The target was a DUF2116 family Zn-ribbon domain-containing protein.

Target sequence: MSTEERTCLECDTPLRGRMDQKFCSDQCRNSYHNRMNSDANKLMRNINNALRKNRRILAELNPDGKARVRRDVLARKGFNFNYYTNIYQTKSGTTYYFCYDQGYIISDEKYFTLVKKEEYID

Starting minibinder: GLVARLRDLFQRSGGRESAEEFERILEEYERAYRSDEYRSLSAEEKQQVFNYALMHFDHFYERNGPSSELGFRFFRLLMRLKNS

Predicted starting complex, target first:
């Protein structure tokens, strides 16, 4: 419960100072921030790699700006269906997914319709 | 539903949000994480919530980098969502 001893975010040493104190020392504060930054950078690198790969796959399969492709073709090329930079849902209920300027609509269980940004947004 | 509300939140986000707007987004996810509605979500739905939060953090990171109190709170939330 919040009535327990306050402890340092990095080392768990009990804190005796002000109620807003979060670290027992500058060393712990710096270590915490360095670790958090490193972990966040690794995560962002992984996301950006996946997004760039997704974009490349979509662009390769859609050189002319509109194409219909099978889901399993995307999967075989290593497309990650969980990663996109933005989505757009139209008034009619159609959901567009985008990896930067390359996008898609899920047409059914087997097919995707590939689009380029701004050609297919109402 | 919770997933639909978070989808709508992500759709409205263009990546140009102020720090105050990102803090409100983060509070929505923190509230969602603590809710009974979140606990009842399927594994697929929890993954979708994580993906939306992840993409919001990517938007924040692009503009602000990770080194801020808000960035650290957001990253901690992401780790809680990933491990749930």
């Amino acid at each position: 419960m919040s009535t327990e001893e306050r402890t340092c975010l990095e080392c768990d040493t009990p804190l005796r100072g002000r109620m807003d104190q979060k670290f027992c020392s500058d060393q712990c504060r710096n270590s915490y921030h360095n670790r958090m930054n490193s972990d966040a950078n690794k995560l962002m690198r992984n996301i950006n790699n996946a997004l760039r790969k997704n974009r490349r796959i979509l662009a390769e399969l859609n050189p002319d700006g509109k194409a219909r492709v099978r889901r399993d073709v995307l999967a075989r090329k290593g497309f990650n269906f969980n990663y996109y930079t933005n989505i757009y849902q139209t008034k009619s209920g159609t959901t567009y997914y985008f990896c930067y300027d390359q996008g898609y609509i899920i047409s059914d269980e087997k097919y995707f319709t590939l689009v380029k940004k701004e050609e297919y947004i109402d | 539903g919770l997933v639909a509300r978070l989808r709508d939140l992500f759709q409205r986000s263009g990546g140009r949000e102020s720090a105050e707007e990102f803090e409100r987004i983060l509070e929505e996810y923190e509230r969602a994480y603590r809710s009974d509605e979140y606990r009842s979500l399927s594994a697929e739905e929890k993954q979708q919530v994580f993906n939306y939060a992840l993409m919001h953090f990517d938007h924040f990171y692009e503009r602000n980098g990770p080194s801020s109190e808000l960035g650290f709170r957001f990253f901690r939330l992401l780790m809680r969502l990933k491990n749930s």

Nothing here was measured: every structure and outcome came from computational prediction.

## Mutant 1: F72Y

In helix 5 of the binder, F72 rested against the target's H33, M36 and N37. F72Y added a hydroxyl to its ring, and the result was a large predicted loss. The binder could no longer be placed reliably, leaving no contacts to explain why. The starting design remained the baseline.

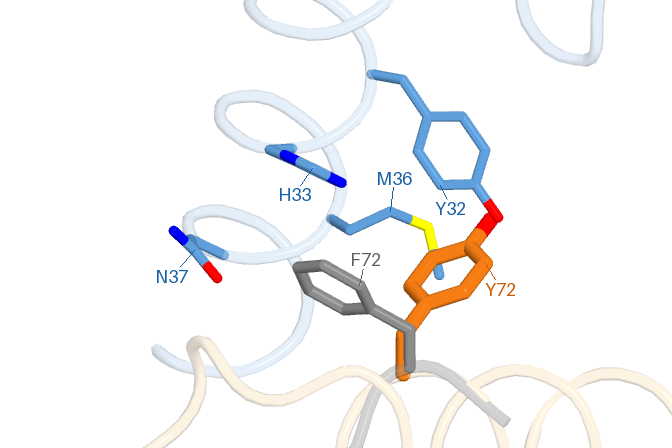
F72Y laid onto the earlier pose, with the old side chain gray, the new one orange, and target residues Y32, H33, M36 and N37 blue. Dashes in these pictures mark polar contacts in a single prediction; the text counts only contacts that most of the models share.

## Mutant 2: F57Y

F57Y made the same chemical change in helix 4, where the binder's F57 touched target M44. This mutant was far superior by the score and became the baseline. The tyrosine kept the M44 contact, while binder D58 and E62 gained hydrogen bonds to target N48 and binder L54 left target L43. The benefit may have come from the helix settling differently, since the hydroxyl had no evident target partner.

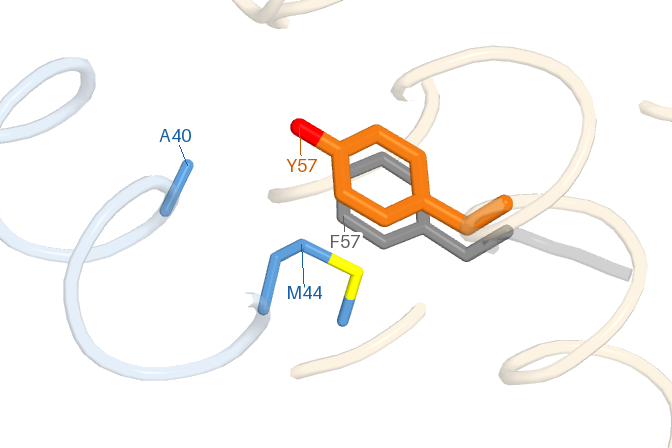
F57Y beside target residues A40 and M44.

## Mutant 3: F75L

The binder's F75, in helix 5, lay across target M36, D39, A40 and L43. F75L was predicted to diminish binding sharply and was dropped. No trustworthy pose emerged. Leucine is also hydrophobic, but it probably could not cover this stretch of target helix as a broad ring did.

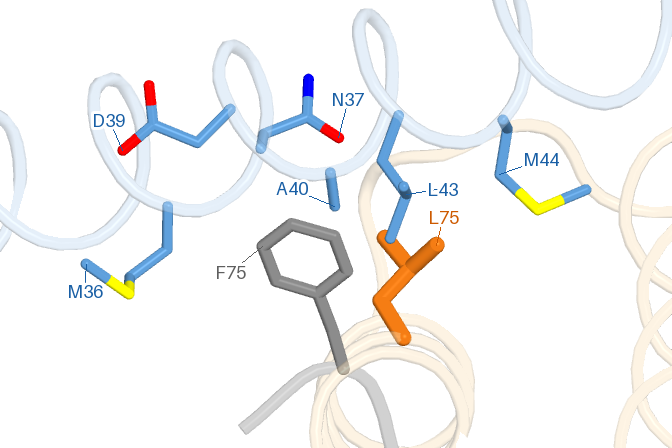
F75L with target residues M36, N37, D39, A40, L43 and M44.

## Mutant 4: Y52A

Y52A removed a helix 4 ring that only grazed target Y84 and I87. The mutant was far inferior by the score, so the tyrosine stayed. Its placement on the target became uncertain, which such slight contacts do not explain. Perhaps the ring supported the binder's own fold.

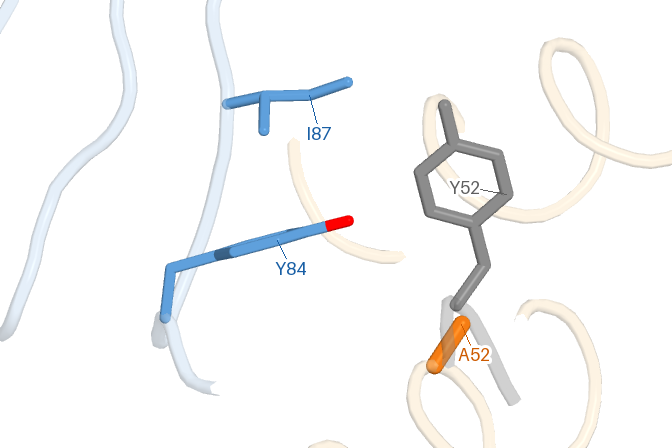
Y52A near target residues Y84 and I87.

## Mutant 5: D58Y

Further along helix 4, the binder's D58 formed a hydrogen bond with target N48. D58Y brought a predicted gain and joined F57Y in the baseline. The new side chain nestled against target M44, I47, N48 and L51 and hydrogen-bonded to N48 and Y100. Binder L54 also regained target L43, and binder H59 leaned on target T85. Tyrosine likely suited this site because it could cover hydrophobic surface while still serving polar partners.

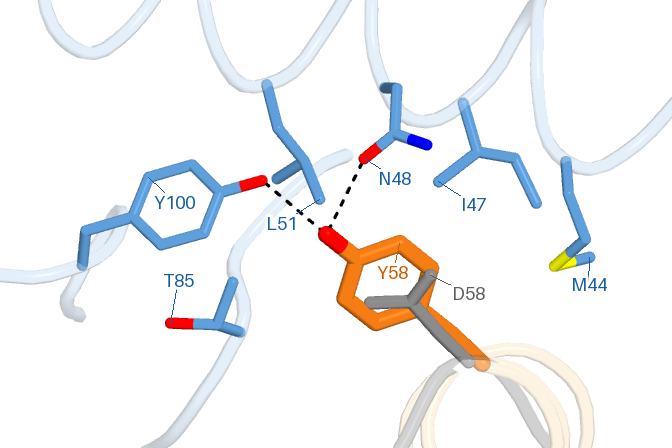
D58Y among target residues M44, I47, N48, L51, T85 and Y100.

## Mutant 6: Y52W

Y52W enlarged the binder ring that brushed target Y84 and I87. Predicted binding was essentially unchanged, and the baseline stood. Tryptophan lay against Y84 and hydrogen-bonded to it, while binder M55 reached target L51 and T85 and binder H59 lost its packing against T85. The added contacts brought no evident advantage.

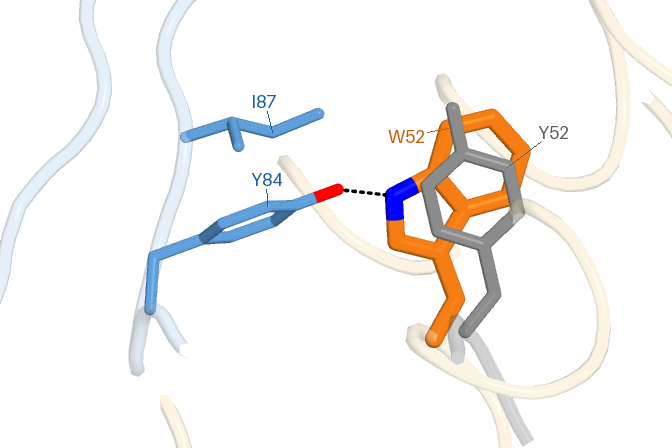
Y52W next to target residues Y84 and I87.

## Mutant 7: L54F

The binder's L54, in helix 4, met the target's hydrophobic L43 and I47. L54F was predicted to diminish binding and was set aside. Phenylalanine kept I47 but traded L43 for target Y83, and binder F75 picked up L43. A bulky, rigid ring may have fitted this space less comfortably than a more flexible side chain.

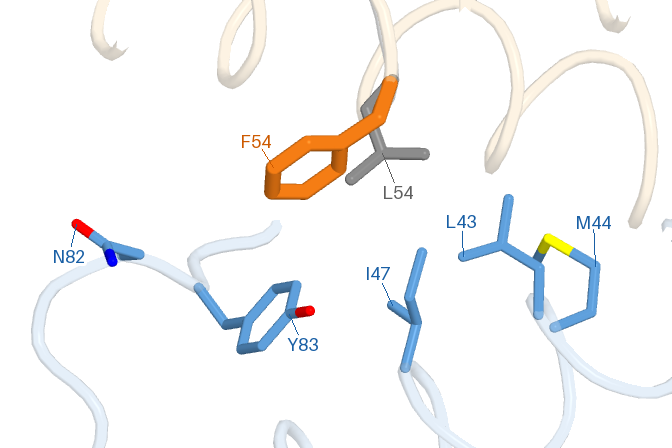
L54F with target residues L43, M44, I47, N82 and Y83.

## Mutant 8: P66K

In the loop between binder helices 4 and 5, P66 touched target N37. P66K came out level with the baseline by the score and was not kept. Lysine only skimmed target N37 and N41, and small contact changes appeared along helix 4. The loop apparently did not depend on proline's rigidity.

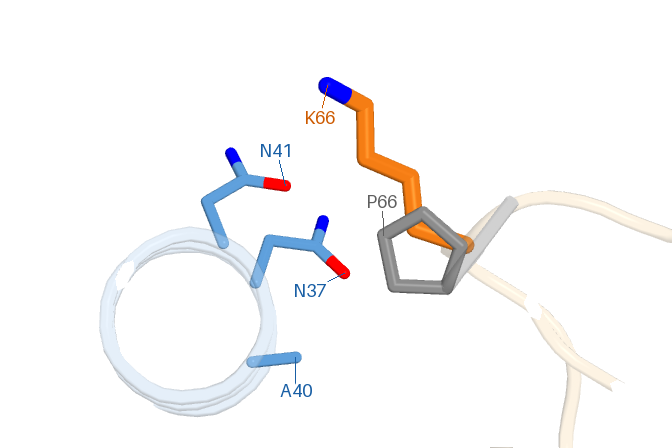
P66K near target residues N37, A40 and N41.

## Mutant 9: F75V

F75V shrank the helix 5 side chain that now covered target M36, D39 and A40. This was a predicted loss, and F75 was retained. The binder shifted, with valine touching target A40 and M44. Binder Q11 and N51 gained hydrogen bonds, but in helix 1, R7 lost target I87 and F10 lost target Y84 and N86. As with leucine, the result suggested that the large ring helped hold the pose.

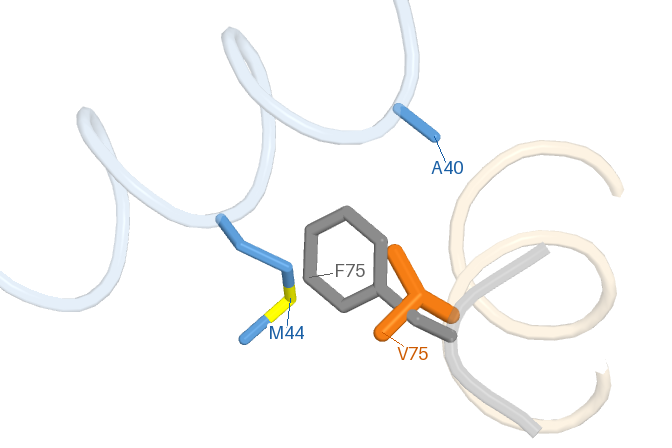
F75V with target residues A40 and M44, the old binder laid onto the new pose.

## Mutant 10: R7L

The binder's R7, in helix 1, leaned on target I87. R7L removed its charge and made no real difference by the score, so the baseline kept arginine. Leucine touched the same isoleucine, suggesting that this contact relied on arginine's hydrocarbon stem more than its charged tip.

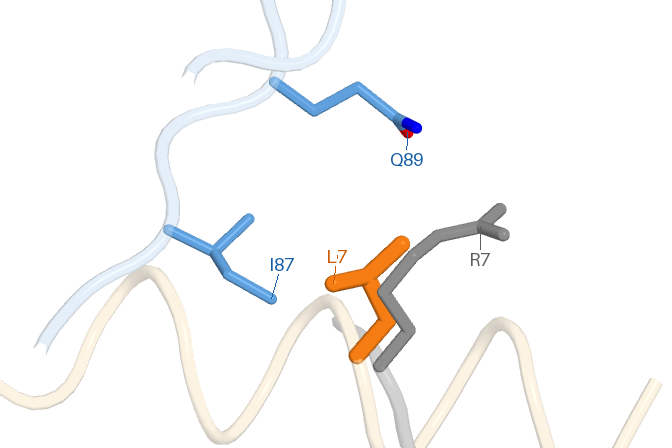
R7L beside target residues I87 and Q89.

## Mutant 11: Y61F

In helix 4, binder Y61 sat against target A40, N41 and M44 and hydrogen-bonded to N41. Y61F gave neither a predicted gain nor a loss and was not carried forward. The ring kept its neighbors without the hydrogen bond, while binder N51 gained one to target N82. Either the hydroxyl mattered little, or changes elsewhere made up for it.

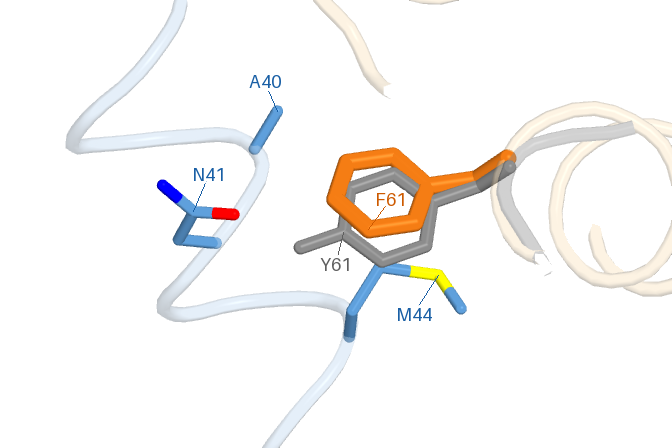
Y61F with target residues A40, N41 and M44.

## Mutant 12: P66A

P66A put a small side chain in place of the binder's loop proline, which touched target N37. Predicted binding held steady, as did the baseline. Alanine preserved the N37 contact, another sign of a tolerant position.

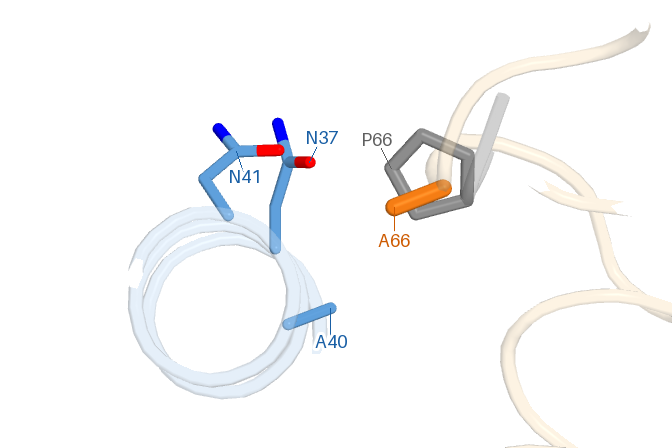
P66A alongside target residues N37, A40 and N41.

## Mutant 13: F72Y

F72Y was now made on a baseline carrying F57Y+D58Y, where binder F72 still contacted target H33, M36 and N37. The edit was predicted to boost binding and entered the baseline. Tyrosine kept those contacts and added a hydrogen bond to N37, the likely source of the gain.

The same edit had caused a large predicted loss in the starting design. The helix 4 edits may have steadied the pose enough for the hydroxyl to find a partner, though neither could be credited alone.

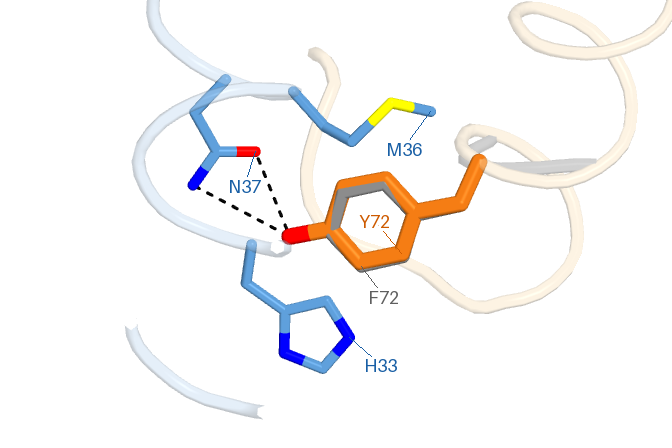
F72Y against target residues H33, M36 and N37.

## Mutant 14: Y57G

Y57G stripped away the binder side chain resting on target A40 and M44. The mutant was inferior by the score and was discarded. Glycine made no lasting target contact, and binder Y61 lost both its packing and its hydrogen bond with target N41. The missing ring probably left a gap, and glycine may also have loosened helix 4.

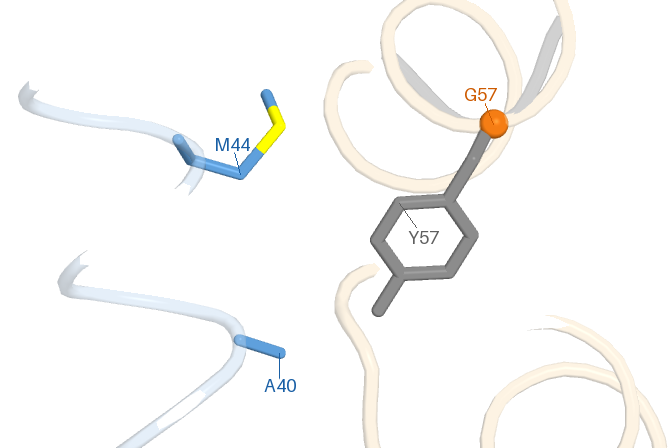
Y57G near target residues A40 and M44.

## Mutant 15: L54M

L54M gave the binder a longer, flexible side chain where leucine met target L43 and I47. The mutant roughly tied with the baseline by the score and was not adopted. Methionine touched target I47 and Y83, while binder Y57 took over L43, which may have evened out the exchange.

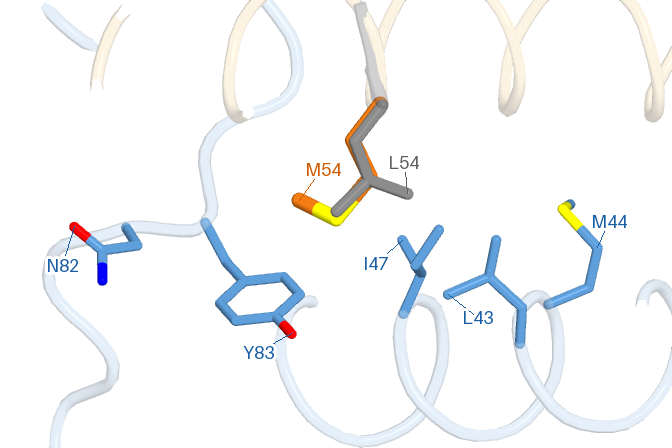
L54M among target residues L43, M44, I47, N82 and Y83.

## Mutant 16: L54E

L54E put a negative charge at that same binder position, beside target L43 and I47. Predicted binding hardly moved, and leucine stayed. Glutamate contacted target I47 and Y83 and hydrogen-bonded to Y83, with binder Y57 again covering L43. Its flexible stem and a partner for its tip probably made the charge tolerable.

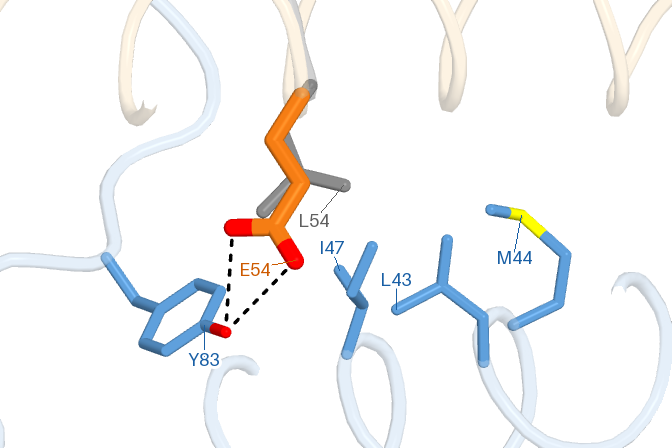
L54E with target residues L43, M44, I47 and Y83.

## The resulting design

The best design carried F57Y+D58Y+F72Y. It was far superior to the start by the score, and its interface was predicted with confidence.

Final sequence: GLVARLRDLFQRSGGRESAEEFERILEEYERAYRSDEYRSLSAEEKQQVFNYALMHYYHFYERNGPSSELGYRFFRLLMRLKNS

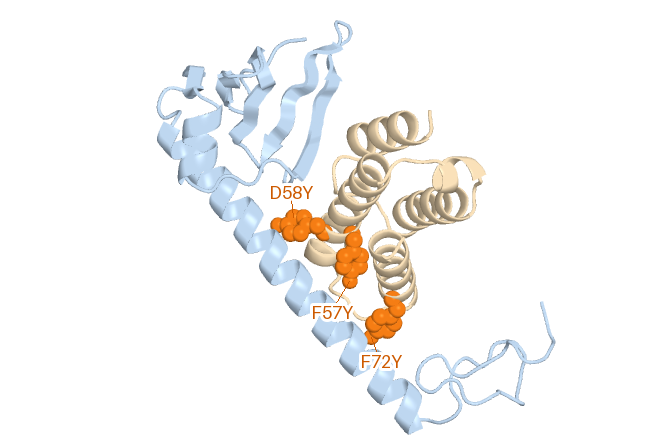
The whole final complex, with the target pale blue, the binder pale orange, and the side chains from F57Y+D58Y+F72Y as orange spheres.

## What this target wants

The predictions favored aromatic side chains along the target's helical surface from H33 to L51. On the binder, that meant tyrosine at 57 against target A40 and M44, tyrosine at 58 combining hydrophobic contact with hydrogen bonds to target N48 and Y100, and phenylalanine at 75 over target M36, D39 and A40. Tyrosine at 72 was favored in the design that already carried F57Y+D58Y, but not in the starting one. At 61, either tyrosine or phenylalanine served.

Binder F10, Q11 and H59 held the target's Y84 to Q89 stretch, and binder E69 formed a salt bridge with target K22, though none of these was varied. Binder positions 7 and 66 tolerated the edits tried, and 54 accepted flexible side chains, even a charged one.

The predictions argued against phenylalanine at binder position 54, glycine at 57, and smaller aliphatic residues at 75. They also disfavored alanine at 52, where a large ring seemed to matter despite scarcely reaching the target.